The target is the NIF system FeS cluster assembly NifU C-terminal domain-containing protein from a Cryomorphaceae bacterium, or possibly one domain of it. The site spans helices and neighbouring strands, mixing charged side chains with aromatic and small nonpolar ones.

Target sequence: MLVNSLHERIEKALDEVRPFLANDGGDVSFERIDGDTVEVKFHGSCVGCNVSDFTLKGGIETTVLKYAPEIKRVIAVKA

Starting antibody Fv: VH: QVQLQQSGTELVMPGASVKMSCKASGYTFTSYYIHWVKQRPGQGLEWIGSIRTLTGKTSHNEKFKGKATLTVDESSSTAYMQLSSLTSEDSAVYFCSRSISKKSPFDYWGQGTSVTVSS VL: DIVLTQSPAILSVSPGERVSFSCRASQNVKAYLHWYQQRTNESPRLIIKYAKNLVSGIPSRFSGSGSGTDFTLSINSVESEDIADYYCQQTYGSPLTFGGGTKLELK

Backbone model:
């Protein structure tokens, strides 16, 4: 059985959404895994986007769960 | 302001090794990959390899495996590249750069370190 | 390896002209294609990310288009400060690769 690390699967998920984040002037970085929670940091000027933070976080979370079903939530951390 | 400050010019003998540095400031070092890129005079850009600063995990262009060794010192926010068994083919400018992920572009670059291997 | 072929090798223009740079990938790289500007004796500078997204601080006369295998960088009215080498880069697959570059020069 090939073992893709959880970190690697989360990074793949984040990379899948990055072109869409870039359309709104934003980006995202993986910070750490805390149990079944992934912590990410948002970058760029996405604060002024017309898309709600909840909808954007939900889309990222859905994608992470697709690649890493053992994760239950994705949360944003501040600098 | 994000900055990647590279070490100075190297003039070296064939067969020697050189270790150059790339010191990061103005951002969270462990959130970004560091990449190394070679540019020979009048030539294009060639990716050497990358290091995940959080873990020290590396990936290399196969062409440079055994030639380039990538390391980081997290406490000083500095990445290093060592080139071994130098030949004239290694004379080039070497850039460090960062990206947020493996599939992300290189958004900031160091000023380059020039290496000249004497013949 | 994913090969990026840039054409032409040299573009010679006068200020105010519109120019286009071509980058063709040997495989589908989706949107993971980026453009860099490198002026003489300087480091490369990211100008377009993910095929079409202008980087903050880059003049709006620059634009990018394309997906998959065929990508274009355009400058709609060249200024003297735009004289540089331009490189495309793919980050879809390892090894990461750059195109051979296109030199933009003044007539």
């Amino acid at each position: 059985m090939l073992v893709n690390s959880l970190h690697e699967r989360i990074e793949k998920a984040l990379d899948e959404v990055r072109p869409f984040l870039a359309n709104d002037g934003g980006d995202v970085s993986f910070e750490r895994i805390d149990g079944d929670t992934v912590e990410v940091k948002f970058h760029g000027s996405c604060v002024g986007c017309n898309v709600s933070d909840f909808t954007l976080k939900g889309g990222i979370e859905t994608t992470v769960l697709k690649y890493a079903p053992e994760i239950k939530r994705v949360i944003a951390v501040k600098a | 302001q994000v900055q990647l400050q590279q070490s100075g010019t190297e003039l070296v003998m064939p067969g020697a090794s050189v270790k150059m540095s790339c010191k990061a400031s103005g951002y969270t070092f462990t959130s970004y990959y560091i990449h190394w890129v070679k540019q020979r005079p009048g030539q294009g850009l060639e990716w050497i390899g990358s290091i995940r600063t959080l873990t020290g995990k590396t990936s290399h262009n196969e062409k440079f495996k055994g030639k380039a060794t990538l390391t980081v010192d997290e406490s000083s926010s500095t990445a290093y590249m060592q080139l071994s068994s130098l030949t004239s083919e290694d004379s080039a400018v070497y850039f460090c750069s960062r990206s947020i992920s493996k599939k992300s572009p290189f958004d900031y670059w160091g000023q380059g370190t020039s290496v000249t291997v004497s013949s | 390896d994913i090969v990026l072929t840039q054409s032409p090798a040299i573009l010679s223009v006068s200020p105010g002209e519109r120019v286009s740079f071509s980058c063709r990938a040997s495989q589908n790289v989706k949107a993971y294609l980026h453009w860099y500007q490198q002026r003489t004796n300087e480091s490369p500078r990211l100008i377009i990310k993910y095929a079409k997204n202008l980087v903050s601080g880059i003049p709006s006369r620059f634009s990018g288009s394309g997906s998959g295998t065929d990508f274009t960088l355009s400058i709609n009215s060249v200024e003297s400060e735009d004289i540089a080498d331009y490189y495309c880069q793919q980050t879809y697959g390892s090894p990461l690769t750059f195109g051979g570059g296109t030199k933009l020069e003044l007539k």

All structures and binding effects described here were predicted, and none was measured. Binder residues carry H: (heavy chain) or L: (light chain) and are numbered sequentially along each chain; unprefixed residues belong to the target. Each trial was compared with the parent, the best design up to that point.

## Trial 1: L:K52Y

L:Lys52, in CDR-L2, only grazed Asn23. For the L:K52Y variant, binding was expected to be weaker than the parent's. No reliable pose emerged to explain why, and the lysine stayed.

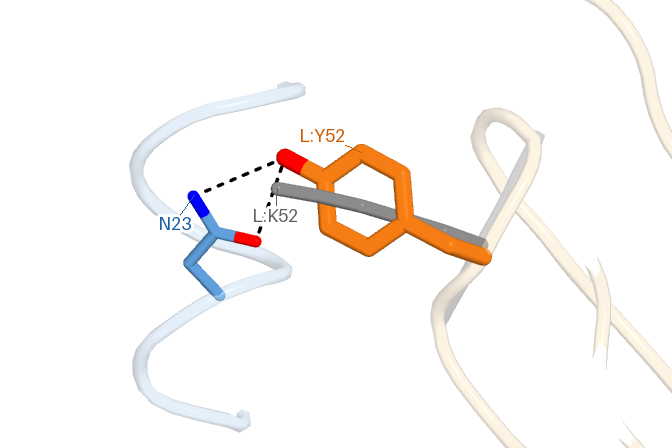
L:K52Y near Asn23, with the old side chain gray, the new one orange and the target residue blue. In every panel, a dashed line is a polar contact in that particular model; the discussion ignores those that don't recur across predictions.

## Trial 2: H:R52F and H:L54Y

In CDR-H2, H:Arg52 lay against His7 and formed a salt bridge with Glu11, while H:Leu54 had no lasting contact. All told, the double variant was predicted to bind more strongly, and it became the parent.

H:Phe52 met His7 and Phe30, while H:Tyr54 rested on Phe30 and Arg32 and hydrogen-bonded to the Ile33 backbone. H:Ser31 gained a hydrogen bond to the Phe30 backbone and H:Tyr33 one to Glu11, although H:Lys103 released Asp15, and L:Tyr32 released Asp15 and Pro19. Aromatic packing around Phe30 probably helped outweigh these losses, but neither replacement was tried alone.

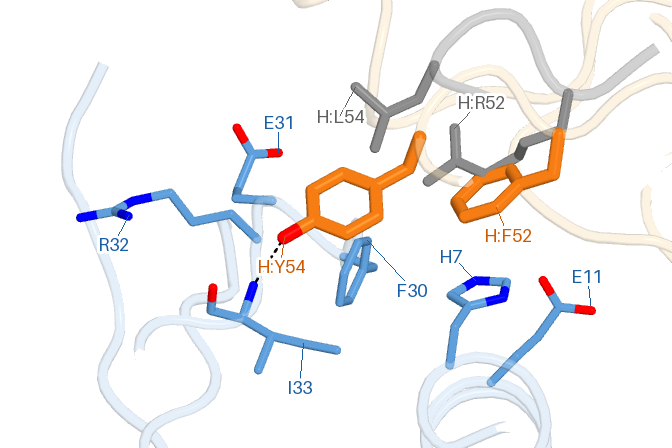
H:R52F and H:L54Y with His7, Glu11, Phe30, Arg32 and Ile33.

## Trial 3: H:F52K

H:Phe52 sat against His7 and Phe30. With H:F52K, the modelled complex seemed far more loosely bound, so the phenylalanine stayed. The pose was uncertain, but a flexible, charged chain plausibly suited those two rings poorly.

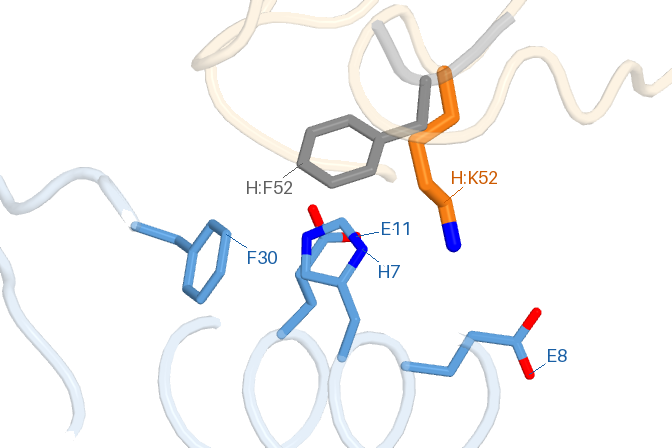
H:F52K with His7, Glu8, Glu11 and Phe30.

## Trial 4: H:Y54V

H:Tyr54 touched Phe30 and Arg32 and bonded to the Ile33 backbone. With H:Y54V, predicted affinity fell sharply, and the parent stood. The variant could not be placed reliably; valine probably lacked the reach, and its side chain cannot hydrogen-bond.

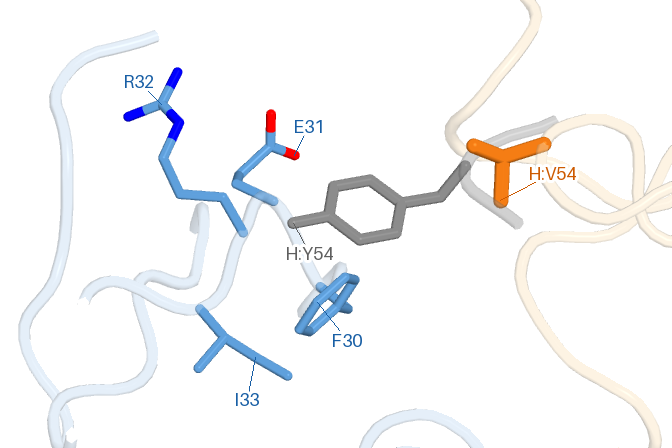
H:Y54V beside Phe30, Glu31, Arg32 and Ile33.

## Trial 5: H:S101N

H:Ser101, in CDR-H3, nestled against Glu11 and hydrogen-bonded to Asp15 and Arg18. For H:S101N, expected binding was far weaker than the parent's, so serine remained. No dependable pose resulted. Asparagine is also polar, but its larger amide may not have fitted where the hydroxyl did.

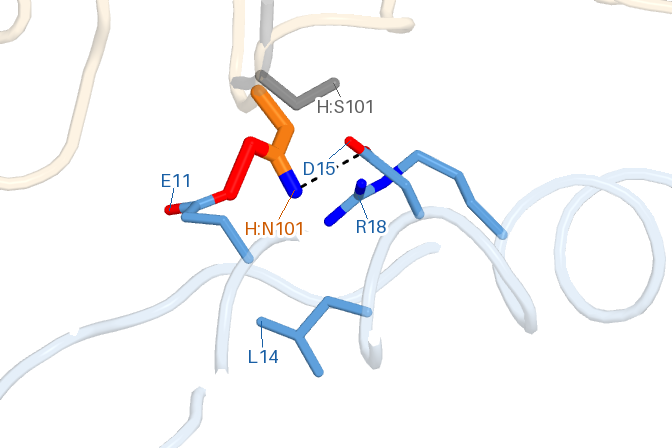
H:S101N among Glu11, Leu14, Asp15 and Arg18.

## Trial 6: H:Y54R and H:S101A

H:Tyr54 engaged Phe30, Arg32 and Ile33, and H:Ser101 engaged Glu11, Asp15 and Arg18. Overall, the variant was computed to bind far more weakly and was dropped. Its pose was unresolved. Arginine might have repelled Arg32, and alanine lacked the hydroxyl, but their effects could not be separated.

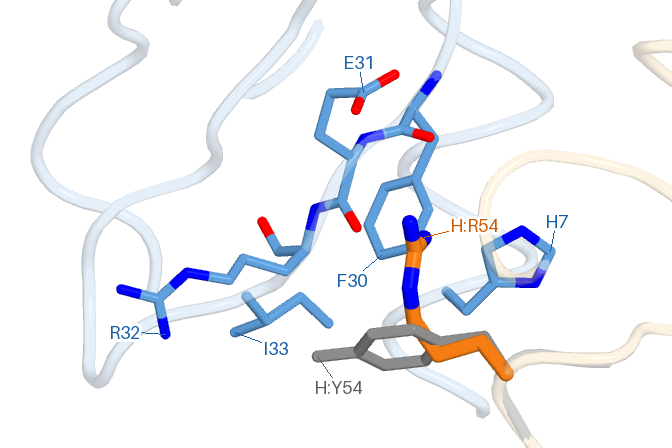
H:Y54R laid onto the earlier design's pose, with His7, Phe30, Arg32 and Ile33.

## Trial 7: H:S31H and H:Y54H

H:Ser31, in CDR-H1, hydrogen-bonded to Glu31 and the Phe30 backbone, while H:Tyr54 held Phe30, Arg32 and Ile33. With both histidines, the predicted complex seemed much looser, and neither was kept. No trustworthy pose was found; either replacement could have disturbed the hydrogen bonds along this strand.

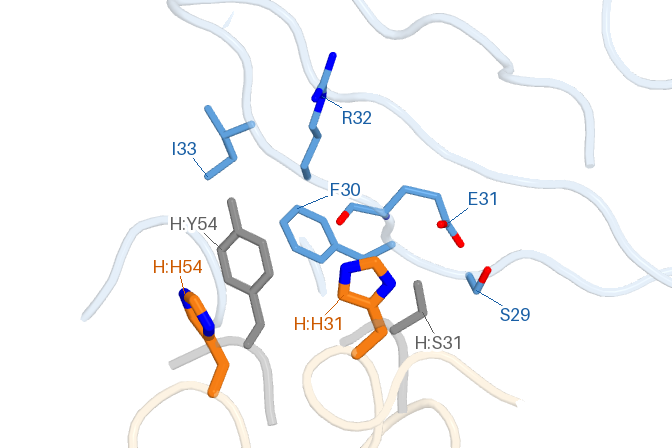
H:S31H and H:Y54H along Ser29 to Ile33.

## Trial 8: H:Y32N and H:S101T

H:Tyr32, in CDR-H1, brushed His43, and H:Ser101 bonded to Asp15 and Arg18. With this pair, computed affinity fell, and the parent was retained. The new contacts were uncertain. Threonine preserved a hydroxyl, but its extra methyl, or the lost tyrosine ring, may have been costly.

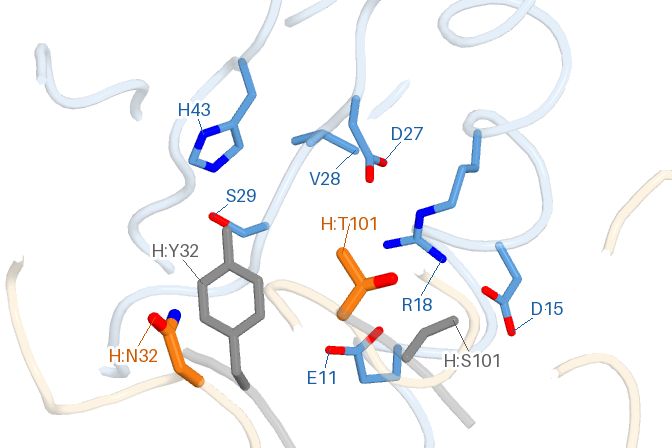
H:Y32N and H:S101T with Glu11, Asp15, Arg18 and His43.

## Trial 9: H:S31M

H:Ser31 made hydrogen bonds to Glu31 and the Phe30 backbone. For H:S31M, binding was expected to be much weaker than the parent's, and the variant was discarded. No clear pose emerged, though a long nonpolar chain probably could not stand in for a compact hydroxyl.

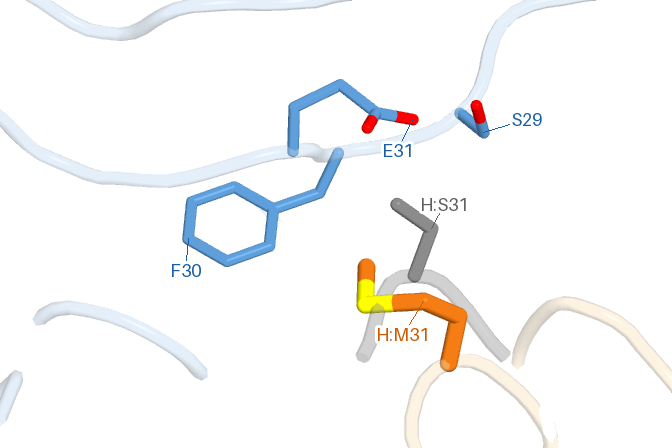
H:S31M beside Ser29, Phe30 and Glu31.

## Trial 10: H:Y54K

H:Tyr54 lay across Phe30 and Arg32, bonded to the Ile33 backbone. On balance, H:Y54K was predicted to bind more weakly and was not kept.

The lysine found no stable partner, H:Ser31 lost both hydrogen bonds, and H:Phe52 left Phe30. Meanwhile, H:Lys103 and L:Tyr32 recovered their starting contacts. This suggested that H:Tyr54 had held its neighbours against the strand.

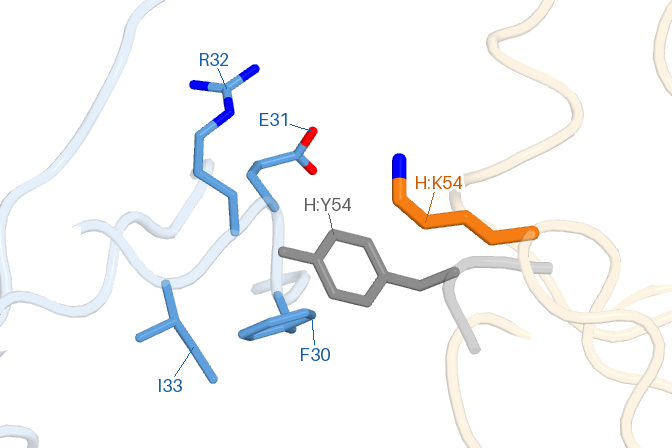
H:Y54K with Phe30, Glu31, Arg32 and Ile33.

## Trial 11: H:Y32S and H:S101Y

H:Tyr32 just reached His43, while H:Ser101 sat among Glu11, Asp15 and Arg18. With these replacements, the modelled complex seemed far less tightly bound, leaving the parent unchanged. The pose was unreliable. Crowding by H:Tyr101 was plausible, though H:Y32S may also have contributed.

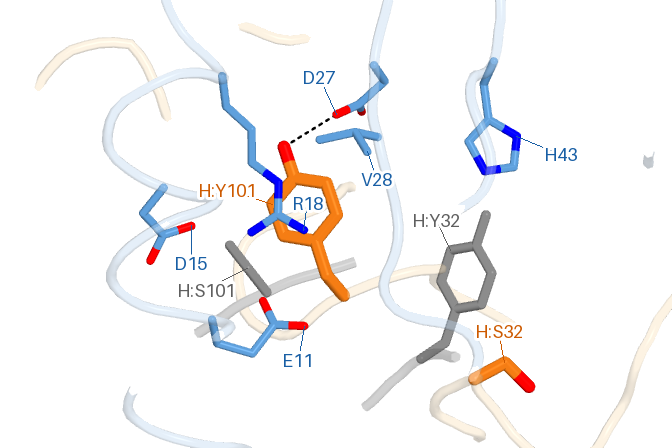
H:Y32S and H:S101Y with Glu11, Asp15, Arg18 and His43.

## Trial 12: L:N53V and L:S94D

In this parent, neither L:Asn53 (CDR-L2) nor L:Ser94 (CDR-L3) touched the target consistently. With both replaced, predicted affinity rose, and the pair was carried forward. L:Val53 skimmed Ala22 and Asn23, while L:Asp94 made no lasting contact. Such slight contacts did not explain the gain.

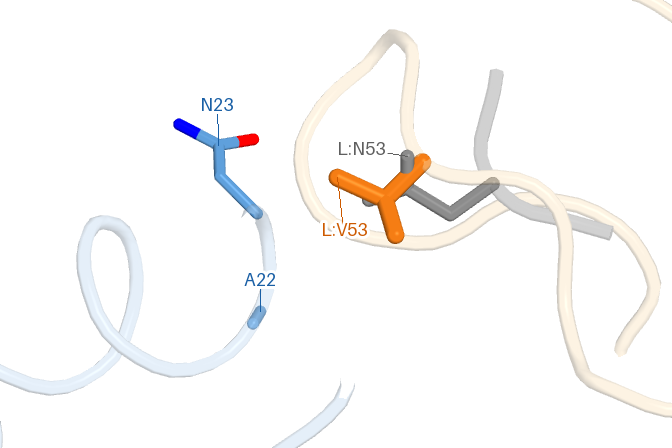
L:N53V near Ala22 and Asn23.

## Trial 13: H:Y54W and L:Y50F

H:Tyr54 contacted Phe30, Arg32 and Ile33, and L:Tyr50, in CDR-L2, leaned on Ala22. For this variant, expected binding was far weaker than the parent's, so both tyrosines stayed. No firm pose was obtained. Both positions remained aromatic, so tryptophan's bulk or either missing hydroxyl may have mattered.

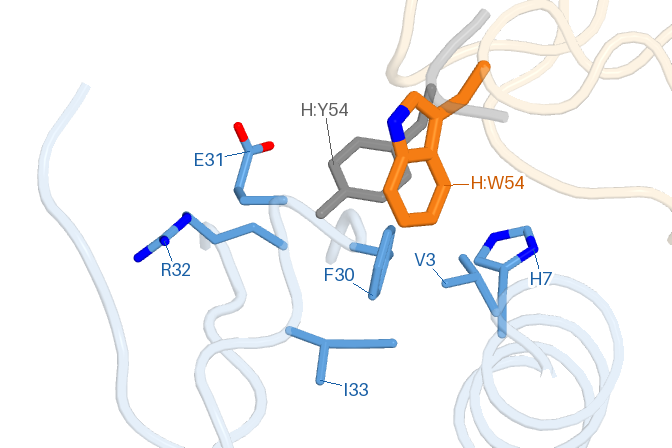
H:Y54W with Val3, His7, Phe30, Arg32 and Ile33.

## Trial 14: L:K30E

L:Lys30, in CDR-L1, had no regular partner on the target. All told, L:K30E was computed to bind more strongly and became the parent. The glutamate had no partner either, so contacts gave no explanation; a longer-range effect of reversing the charge was possible.

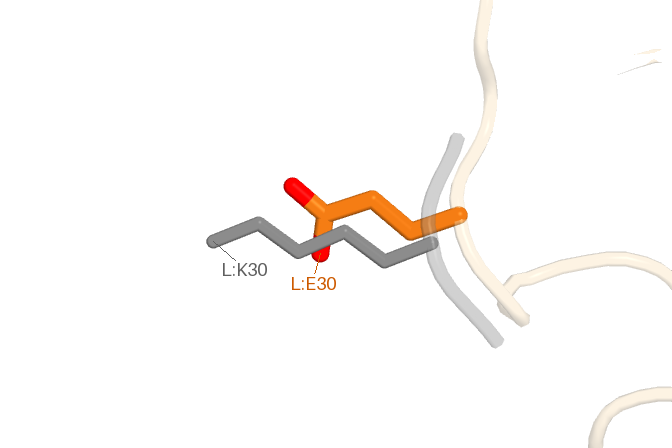
L:K30E, with no target residue close enough to draw.

## Trial 15: H:K57N and H:S101V

H:Lys57, in CDR-H2, touched Asn4 and formed a salt bridge with Glu8; H:Ser101 bonded to Asp15 and Arg18. With both replaced, the predicted complex seemed much more loosely bound, and the parent stood. The pose was indeterminate. Losing the charge, the hydroxyl or both could have been responsible.

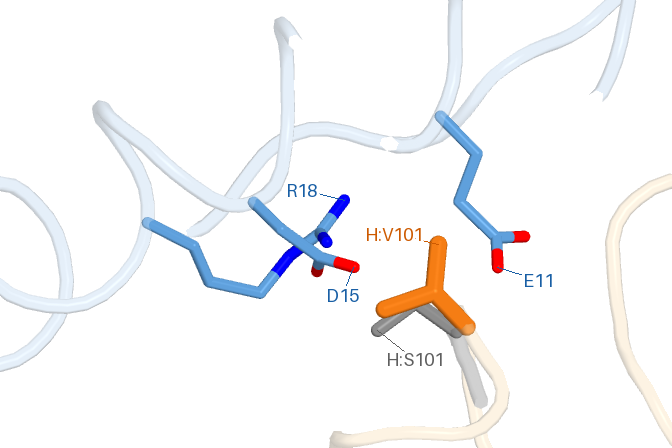
H:S101V laid onto the earlier design's pose, with Glu11, Asp15 and Arg18.

## Trial 16: H:G56L

H:Gly56, in CDR-H2, made no persistent target contact. With H:G56L, modelled affinity rose, and the replacement was kept. Leucine made none either, but neighbouring H:Thr55 now met His7. Replacing the flexible glycine may have steadied or reshaped the loop.

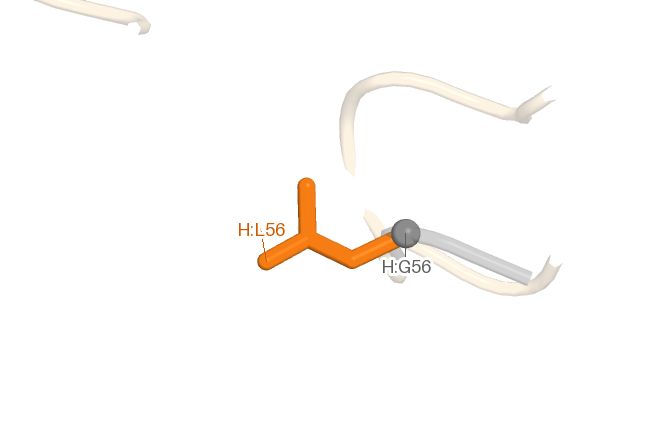
H:G56L, with no target residue near enough to show.

## Trial 17: H:F52K

H:F52K was tried in the updated parent, where H:Phe52 still touched His7 and Phe30. Binding was expected to be far weaker than the parent's, and phenylalanine was retained.

Lysine kept His7 but lost Phe30. H:Tyr54 gained contact with His7, while H:Lys57 lost its packing against Asn4 and Glu8, and H:Ile100 left Val28. The phenyl ring therefore probably helped seat the wider interface.

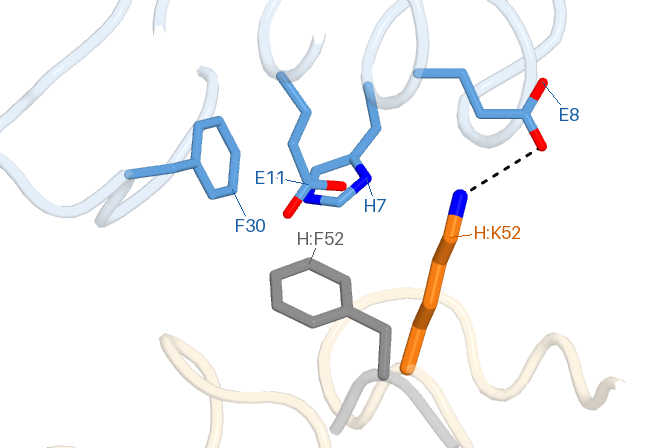
H:F52K beside His7, Glu8, Glu11 and Phe30.

## The resulting design

The best design came from trial 16 and was predicted to bind far more strongly than the start. It carried H:R52F, H:L54Y, H:G56L, L:K30E, L:N53V and L:S94D.

Final sequence: VH: QVQLQQSGTELVMPGASVKMSCKASGYTFTSYYIHWVKQRPGQGLEWIGSIFTYTLKTSHNEKFKGKATLTVDESSSTAYMQLSSLTSEDSAVYFCSRSISKKSPFDYWGQGTSVTVSS VL: DIVLTQSPAILSVSPGERVSFSCRASQNVEAYLHWYQQRTNESPRLIIKYAKVLVSGIPSRFSGSGSGTDFTLSINSVESEDIADYYCQQTYGDPLTFGGGTKLELK

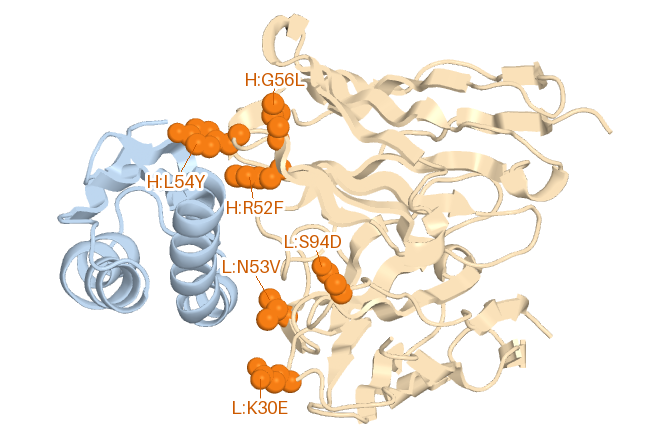
The whole final complex, target pale blue and binder pale orange, with side chains that differ from the start as orange spheres.

## What this target wants

The predictions favored an interface carried by the heavy chain. Around Phe30, they preferred two aromatic side chains: H:Phe52, which also reached His7, and H:Tyr54, which also bonded to the Ile33 backbone. They preferred small hydroxyl side chains at H:Ser31, facing Glu31, and H:Ser101, facing Asp15 and Arg18.

Supporting contacts came from positive H:Lys57 at Glu8, H:Tyr33 and the H:Lys102 backbone at Glu11, H:Thr55 at Asn4 and His7, nonpolar H:Ile100 at Arg18 and Asp27 to Ser29, and L:Tyr50 at Ala22. None of these was varied alone. Away from direct contact, the predictions also favored H:Leu56, L:Glu30 and the peripheral pair L:Val53 and L:Asp94, for less certain reasons.

They argued against lysine in place of H:Phe52, valine or lysine in place of H:Tyr54, larger side chains at either serine, and tyrosine in place of L:Lys52. Every variant that gave up H:Tyr54 or H:Ser101, alone or alongside another replacement, was predicted to bind more weakly.